The target is an antitoxin Xre/MbcA/ParS toxin-binding domain-containing protein from Alcanivorax sp. 1008.

Target sequence: MYPETSLNEGLMAGANKPQPTKRIATALAADVLGSPENAKAWLNTPNAALGSKKPADLLSTQAGTNQVCSVLYAIQYGGAV

Starting nanobody, numbered sequentially along the chain: QVKLEESGGGLVQAGGSLRLSCAASGSTFGPDIMGWFRQAPGKEREFVADIGKIRKNAYYADSVKGRFTIYRDNYKNTVYLQMNSLKPEDTAVYYCNAFDIRSLDNYWGQGTQVTVSS

Folding the sequences together gives this model.
């Protein structure tokens, strides 16, 4: 039996699936946040949703890249109520 | 799920031009990032260009900057790669790539051959 945290389900689900790259996450940030300049600022700012880590620092691992993309998804779609 | 169909490949002389197209189907809102990779025989697949859906920011590999232009038509969910000033080194199978943020999945086309002679 493998314990999984529900918070990280989307972040860990990428282990057996095609997964975003650092380049994709960076491009996605620019698209979601409105410009490459906004993306750069966001990537280099500690983020509470990521345990107060800079999103850019998480892009060195696949799990971190999935986390960053999931936060960008929440920014784009999660507030649409 | 997203399906990608590439077209526009072929044989062209050095200095010539080609335009690749890739149509995406099966995505309600269109893929968030669409782009192109290429693979020459015996080499690893390498990034060429990609473009976002909303702001359409385009990114290019250094080897193609100034010669290739990527653009997309969101109504047709189609990405294009205009390739100018082609060199024999550009010879490869070109693969369309799409990323869907909702599923966190990458999708790949089957590839289209580009051959640059002389």
């Amino acid at each position: 039996m493998y314990p999984e945290t529900s918070l990280n389900e989307g972040l860990m689900a990428g282990a057996n699936k095609p997964q975003p790259t650092k380049r994709i996450a960076t491009a996605l940030a620019a698209d979601v946040l409105g410009s490459p300049e906004n993306a750069k600022a966001w990537l280099n700012t500690p983020n509470a949703a990521l345990g107060s880590k800079k999103p850019a620092d998480l892009l060195s691992t696949q799990a971190g890249t999935n986390q960053v993309c999931s936060v960008l998804y929440a920014i784009q779609y999660g507030g649409a109520v | 799920q997203v399906k990608l169909e590439e077209s526009g490949g072929g044989l062209v002389q050095a200095g010539g031009s080609l335009r690749l197209s890739c149509a995406a189907s099966g995505s309600t809102f269109g893929p968030d990032i669409m782009g192109w990779f290429r693979q020459a025989p015996g080499k690893e697949r390498e990034f060429v260009a990609d473009i976002g859906k909303i702001r359409k920011n385009a990114y290019y590999a250094d080897s193609v900057k100034g010669r290739f232009t990527i653009y997309r038509d969101n109504y047709k969910n189609t990405v294009y790669l205009q390739m100018n000033s082609l060199k024999p080194e550009d010879t490869a199978v070109y693969y369309c790539n799409a990323f869907d943020i909702r599923s966190l999945d990458n999708y790949w086309g089957q590839g289209t051959q580009v051959t640059v002679s002389s």

All structures and binding effects described here are computed predictions, and none has been measured.

## Round 1: threonine at 52

The first swap puts threonine in place of Gly52, a CDR2 residue that only grazes the target's Asp31. Predicted binding is essentially unchanged, and the starting design remains the baseline. The threonine packs against the target's Ala27 and Asp31 and hydrogen-bonds to the latter. Losses elsewhere may offset this, since the binder's Ile33 leaves Ala27 and its Asn57 leaves Pro36.

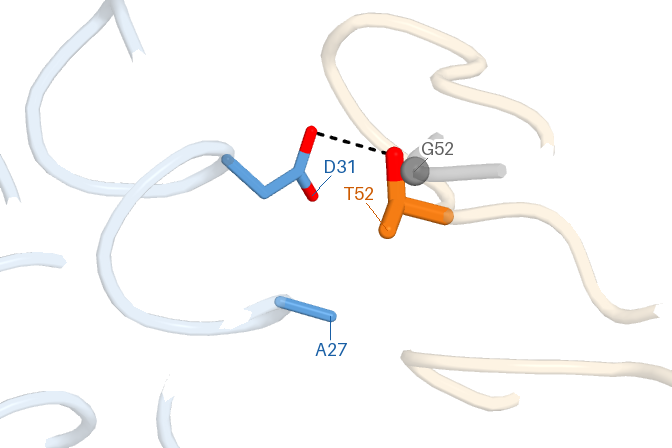
Threonine (orange) in place of Gly52 (gray), with the target's Ala27 and Asp31 (blue). Here and below, any dashes link polar atoms that lie close in one sampled model; the text counts only contacts that most of the models share.

## Round 2: phenylalanine at 106

In CDR3, Asn106 hydrogen-bonds to the backbone of the target's Gln19. With phenylalanine in its place, predicted affinity holds steady, and the swap is not kept. The ring lies against the target's Pro18, Gln19, Pro20 and Ile24, apparently trading a hydrogen bond for packing of similar worth.

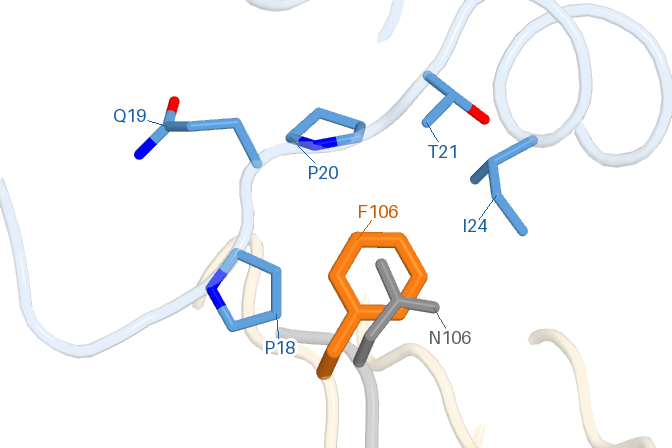
Phenylalanine in place of Asn106, near the target's Pro18, Gln19, Pro20 and Ile24.

## Round 3: isoleucine at 52

Isoleucine is tried in place of Gly52, at the edge of the target's Asp31. The predicted loss is large, and the baseline stands. The variant cannot be placed reliably on the target, so its contacts are unknown. Isoleucine may be too bulky here, and it lacks the hydroxyl with which threonine engages Asp31.

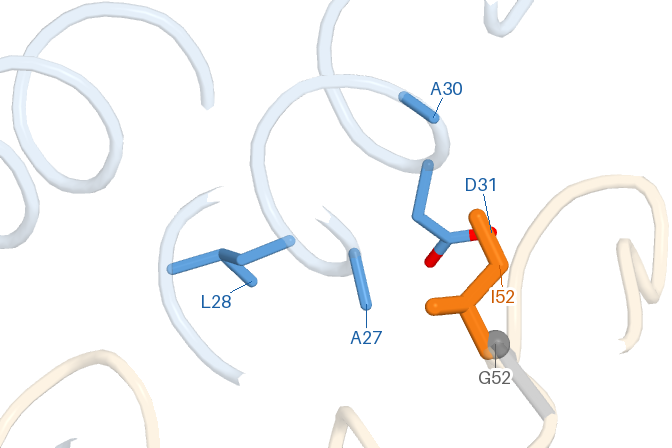
Isoleucine in place of Gly52, laid onto the baseline's pose near the target's Ala27, Leu28, Ala30 and Asp31.

## Round 4: arginine at 54

This round puts arginine in place of Ile54, which rests on the target's Asp31 and hydrogen-bonds to it through the CDR2 backbone. The modelled interface improves, and the variant becomes the baseline. Arginine keeps those contacts, adds a salt bridge to Asp31 and reaches the target's Gln76 and Tyr77 with hydrogen bonds. A long, positively charged side chain seems better matched than a hydrocarbon to this acidic, polar patch.

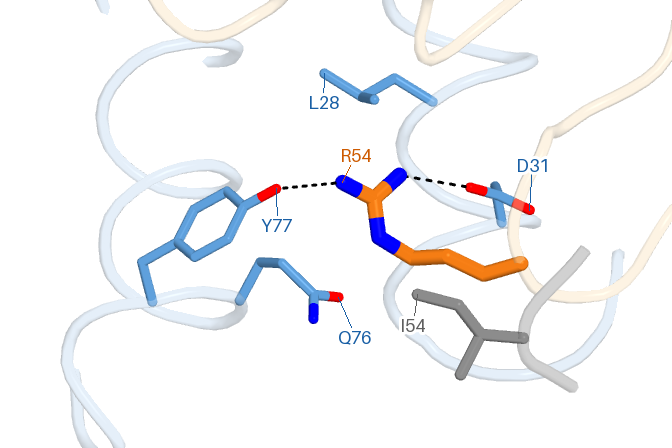
Arginine in place of Ile54, with the target's Leu28, Asp31, Gln76 and Tyr77.

## Round 5: valine at 106

In the new baseline, Asn106 packs on the target's Pro18 and shares a backbone hydrogen bond with it. Valine in place of Asn106 makes predicted binding much stronger and is carried forward alongside Arg54. It packs against the target's Pro18, Gln19, Pro20 and Ile24, while the binder's Phe99 gains contact with Leu28 and Cys69. Phenylalanine reached the same residues from position 106 without benefit, though on an earlier baseline. Compactness may therefore matter, letting CDR3 settle more closely on the target.

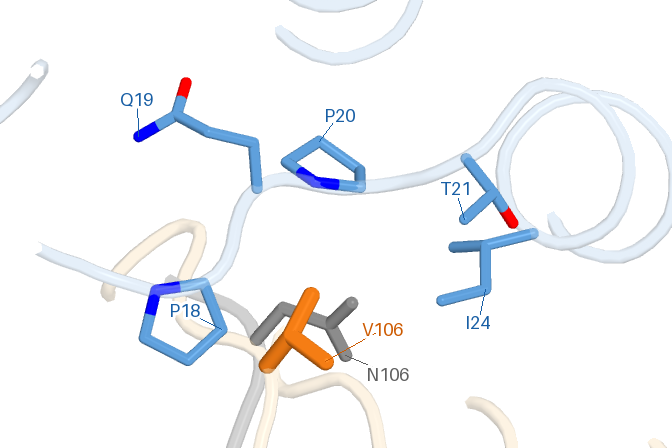
Valine in place of Asn106, beside the target's Pro18, Gln19, Pro20 and Ile24.

## Round 6: threonine at 52 on a new baseline

Threonine in place of Gly52, which still just brushes the target's Asp31, is now tested with Arg54 and Val106 present. Predicted affinity falls sharply, and glycine stays. Threonine makes the same contacts with the target's Ala27 and Asp31 as before, but the binder's Lys53 loses its backbone hydrogen bond to Asp31. The loop may now have less freedom to accommodate a side chain. A swap that is neutral in one design can thus be costly in a close relative.

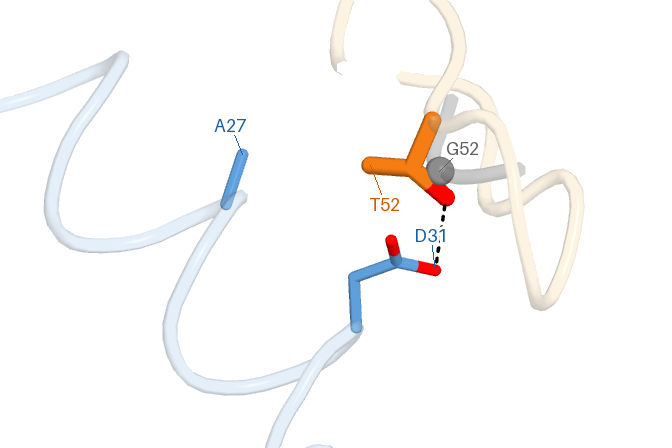
Threonine in place of Gly52 in the Arg54 and Val106 design, with the target's Ala27 and Asp31.

## Round 7: asparagine at 32

Asp32 of CDR1 makes only glancing contact with the target's Leu28 and Asp31. With asparagine in its place, the predicted effect is negative, and the swap is dropped. Asparagine is just as peripheral, but the binder's Arg54 loses its salt bridge to the target's Asp31 and its hold on Gln76. The charge of Asp32 may help to orient that arginine.

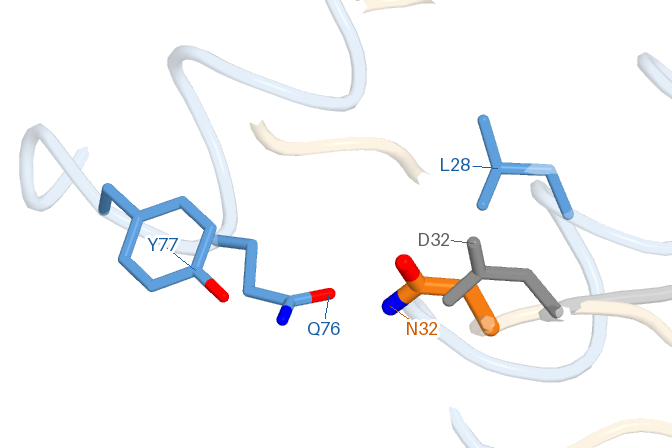
Asparagine in place of Asp32, near the target's Leu28, Gln76 and Tyr77.

## Round 8: tryptophan at 106

Next comes tryptophan in place of Val106, which sits against the target's Pro18, Gln19, Pro20 and Ile24. The modelled interface deteriorates markedly, so valine is retained. Tryptophan trades the target's Pro20 for Thr21 and hydrogen-bonds to the Gln19 backbone, but the binder shifts, and its Phe99 and Leu104 both leave Cys69. The large ring probably fits only by displacing CDR3.

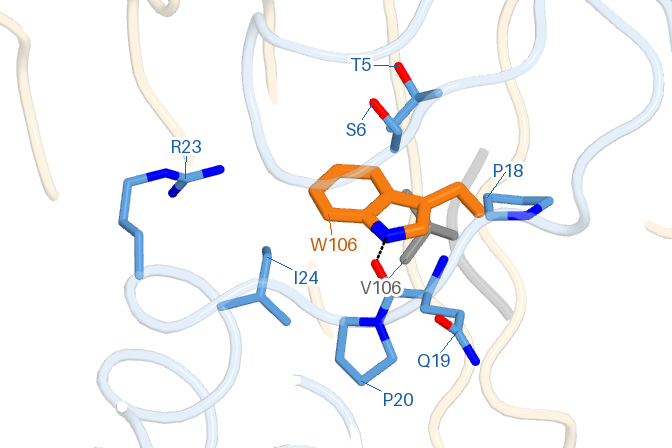
Tryptophan in place of Val106, with target residues including Pro18, Gln19, Pro20, Arg23 and Ile24.

## Round 9: glycine at 50

Asp50 of CDR2 forms a salt bridge with the target's Arg23. Glycine in its place brings a large predicted loss and is discarded. No dependable model of the complex emerges. Removing the side chain presumably deprives Arg23 of its counter-charge, and may also make the binder's backbone more flexible.

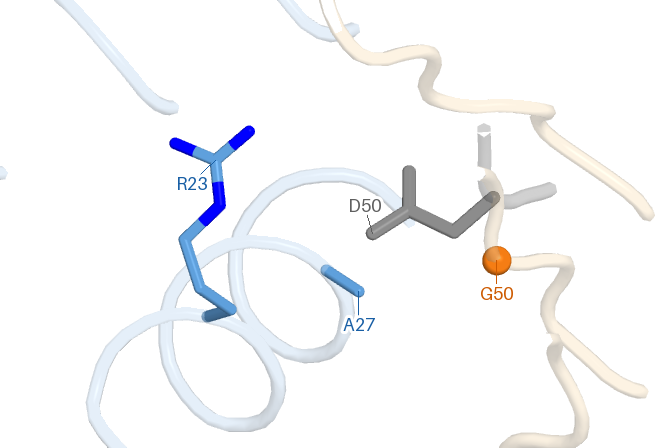
Glycine in place of Asp50, with the target's Arg23 and Ala27.

## Round 10: phenylalanine at 102

The swap here is phenylalanine in place of Arg102, a CDR3 residue lying against the target's Tyr73 and Tyr77. The predicted effect is negligible, and the baseline keeps arginine. Phenylalanine packs on the same tyrosines, which suggests that a positive charge is not required.

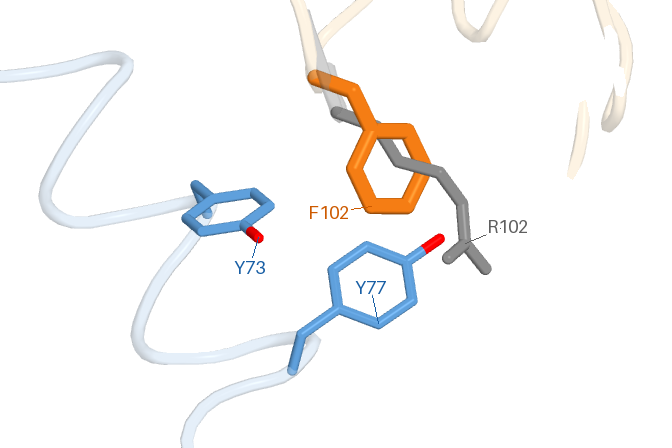
Phenylalanine in place of Arg102, beside the target's Tyr73 and Tyr77.

## Round 11: valine at 50

Valine in place of Asp50 again alters the salt-bridge partner of the target's Arg23. Predicted binding is far weaker, and aspartate stays. Valine hardly reaches the target's Arg23 or Ala27. The binder's Tyr59 moves from Arg23 to Ala27, and its Arg54 loses the hydrogen bonds to Gln76 and Tyr77. Since neither glycine nor valine can stand in, the negative charge is probably what matters.

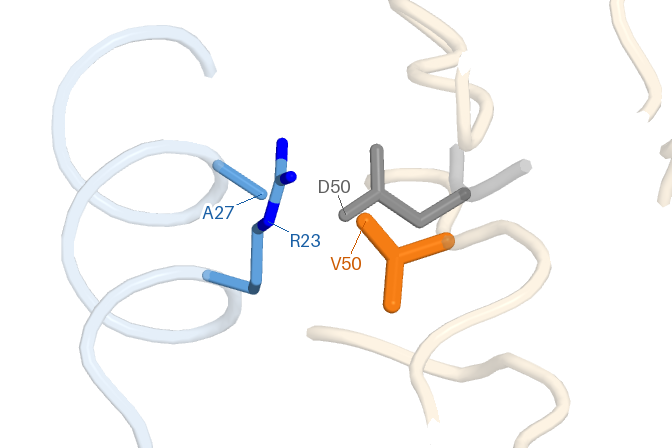
Valine in place of Asp50, near the target's Arg23 and Ala27.

## Round 12: valine at 99

Phe99 of CDR3 spans the target's Pro20, Ile24, Leu28 and Cys69. With valine in its place, predicted affinity drops steeply, and the swap is set aside. Valine reaches only Ile24, and the binder's Asp32 ends up near the like charge of the target's Asp31. This broad hydrophobic surface appears to need a large side chain to cover it.

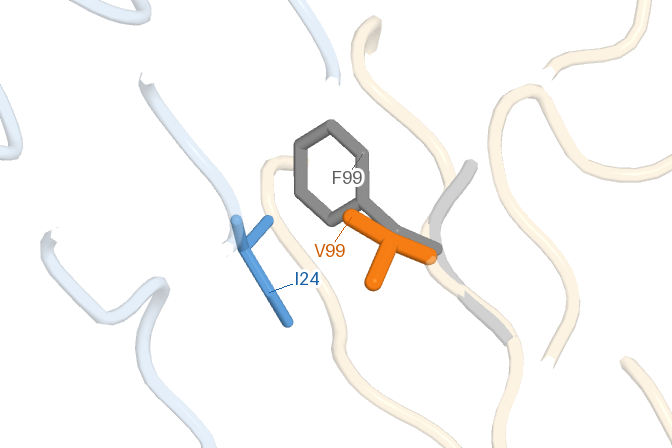
Valine in place of Phe99, with the old binder laid onto the new pose beside the target's Ile24.

## Round 13: glutamate at 33

This round places glutamate in place of Ile33, the CDR1 residue resting on the target's Ala27 and Leu28. The predicted effect is strongly negative, and the baseline is unchanged. The binder's position on the target becomes uncertain. A likely cause is the cost of burying a carboxylate against nonpolar residues, perhaps with repulsion from the target's nearby Asp31.

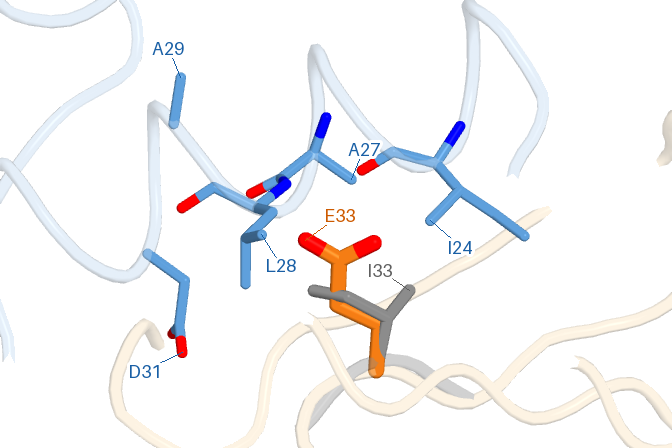
Glutamate in place of Ile33, laid onto the baseline's pose near the target's Ile24, Ala27, Leu28 and Asp31.

## Round 14: valine at 102

Valine is tested in place of Arg102, which contacts the target's Tyr73 and Tyr77. The modelled interface is neither better nor worse, and the swap is not adopted. Valine touches Tyr77 alone. With arginine, phenylalanine and valine faring alike, this side chain seems to contribute little.

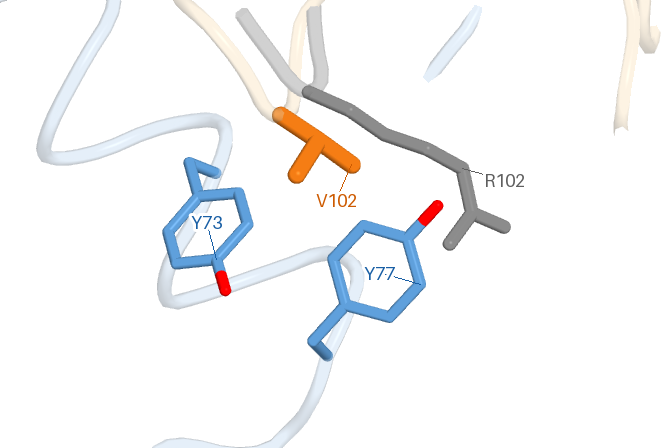
Valine in place of Arg102, with the target's Tyr73 and Tyr77.

## Round 15: threonine at 57

In CDR2, Asn57 packs against the target's Pro36. Threonine in its place gives weaker predicted binding, so asparagine remains. Threonine also packs on Pro36, and the contacts do not account for the difference.

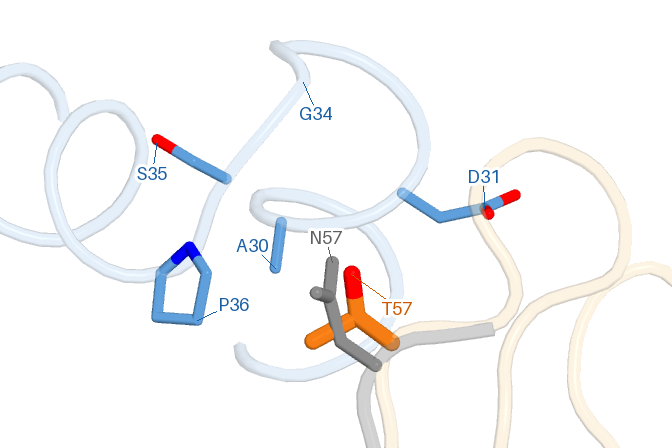
Threonine in place of Asn57, near the target's Asp31, Gly34, Ser35 and Pro36.

## Round 16: tryptophan at 107

The next swap is tryptophan in place of Tyr107, a CDR3 residue with no consistent contact with the target. Predicted affinity stays level, and the baseline keeps tyrosine. Tryptophan finds no lasting partner either, so its extra surface probably goes unused.

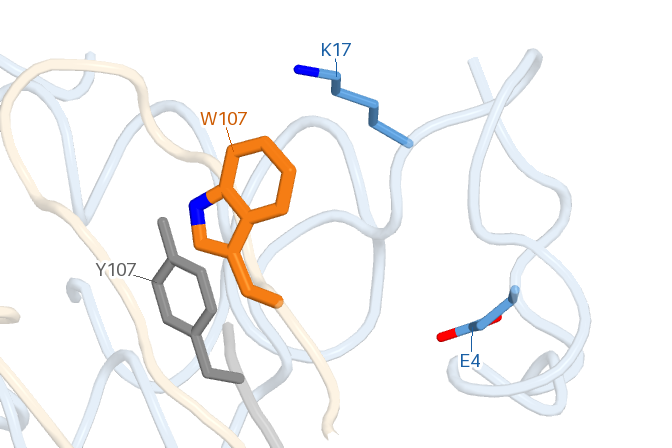
Tryptophan in place of Tyr107, with the target's Glu4 and Lys17.

## Round 17: arginine at 105

Asp105 of CDR3 forms a salt bridge with the target's Lys17. Arginine in place of Asp105 yields a predicted gain and is kept. The bridge is gone, and arginine merely skims the target's Pro18. However, the binder's framework Arg45 now packs on the target's Ala15 and hydrogen-bonds to its backbone, while Val106 gives up Gln19 and forms a backbone hydrogen bond with Pro18. The benefit seems indirect: releasing Lys17 may let this stretch of the target lie more favorably against the binder.

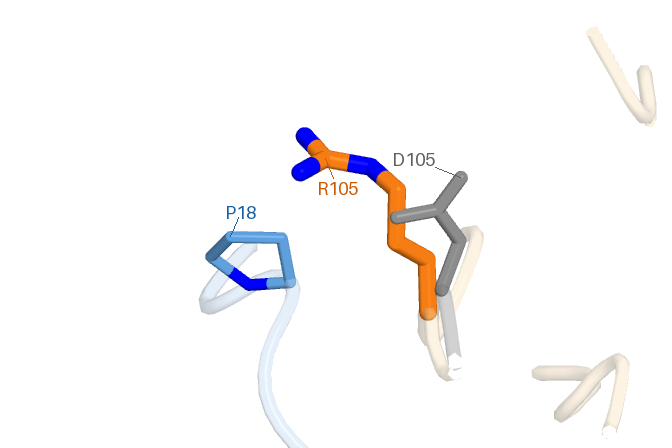
Arginine in place of Asp105, with the old binder laid onto the new pose near the target's Pro18.

## The resulting design

The best design carries arginine in place of Ile54, valine in place of Asn106 and arginine in place of Asp105. Its predicted binding is much stronger than that of the starting nanobody, and its interface is modelled with confidence.

Final sequence: QVKLEESGGGLVQAGGSLRLSCAASGSTFGPDIMGWFRQAPGKEREFVADIGKRRKNAYYADSVKGRFTIYRDNYKNTVYLQMNSLKPEDTAVYYCNAFDIRSLRVYWGQGTQVTVSS

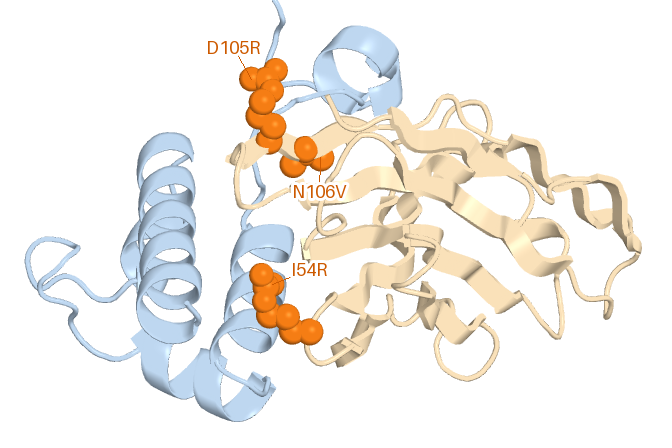
The final complex, with the target in pale blue, the binder in pale orange and the changed side chains as orange spheres.

## What the target asks of a binder

The predictions favor a hydrophobic center flanked by complementary charges. On the binder, a large nonpolar side chain such as Phe99 covers the target's Pro20, Ile24, Leu28 and Cys69. Nonpolar Ile33 meets the target's Ala27 and Leu28, and compact Val106 fits against Pro18 and Ile24. The target's Arg23 calls for an acidic partner at position 50. Its Asp31 is best served by arginine at 54, together with backbone hydrogen bonds from binder residues 53 to 55.

Around this core, the models prefer glycine at binder position 52, aspartate at 32 and asparagine at 57. Arginine is favored over aspartate at 105, even at the price of a salt bridge, while positions 102 and 107 tolerate the swaps tried. The changes to avoid are added bulk at 52, a ring as large as tryptophan at 106, a small side chain at 99, a negative charge at 33 and loss of the acid at 50.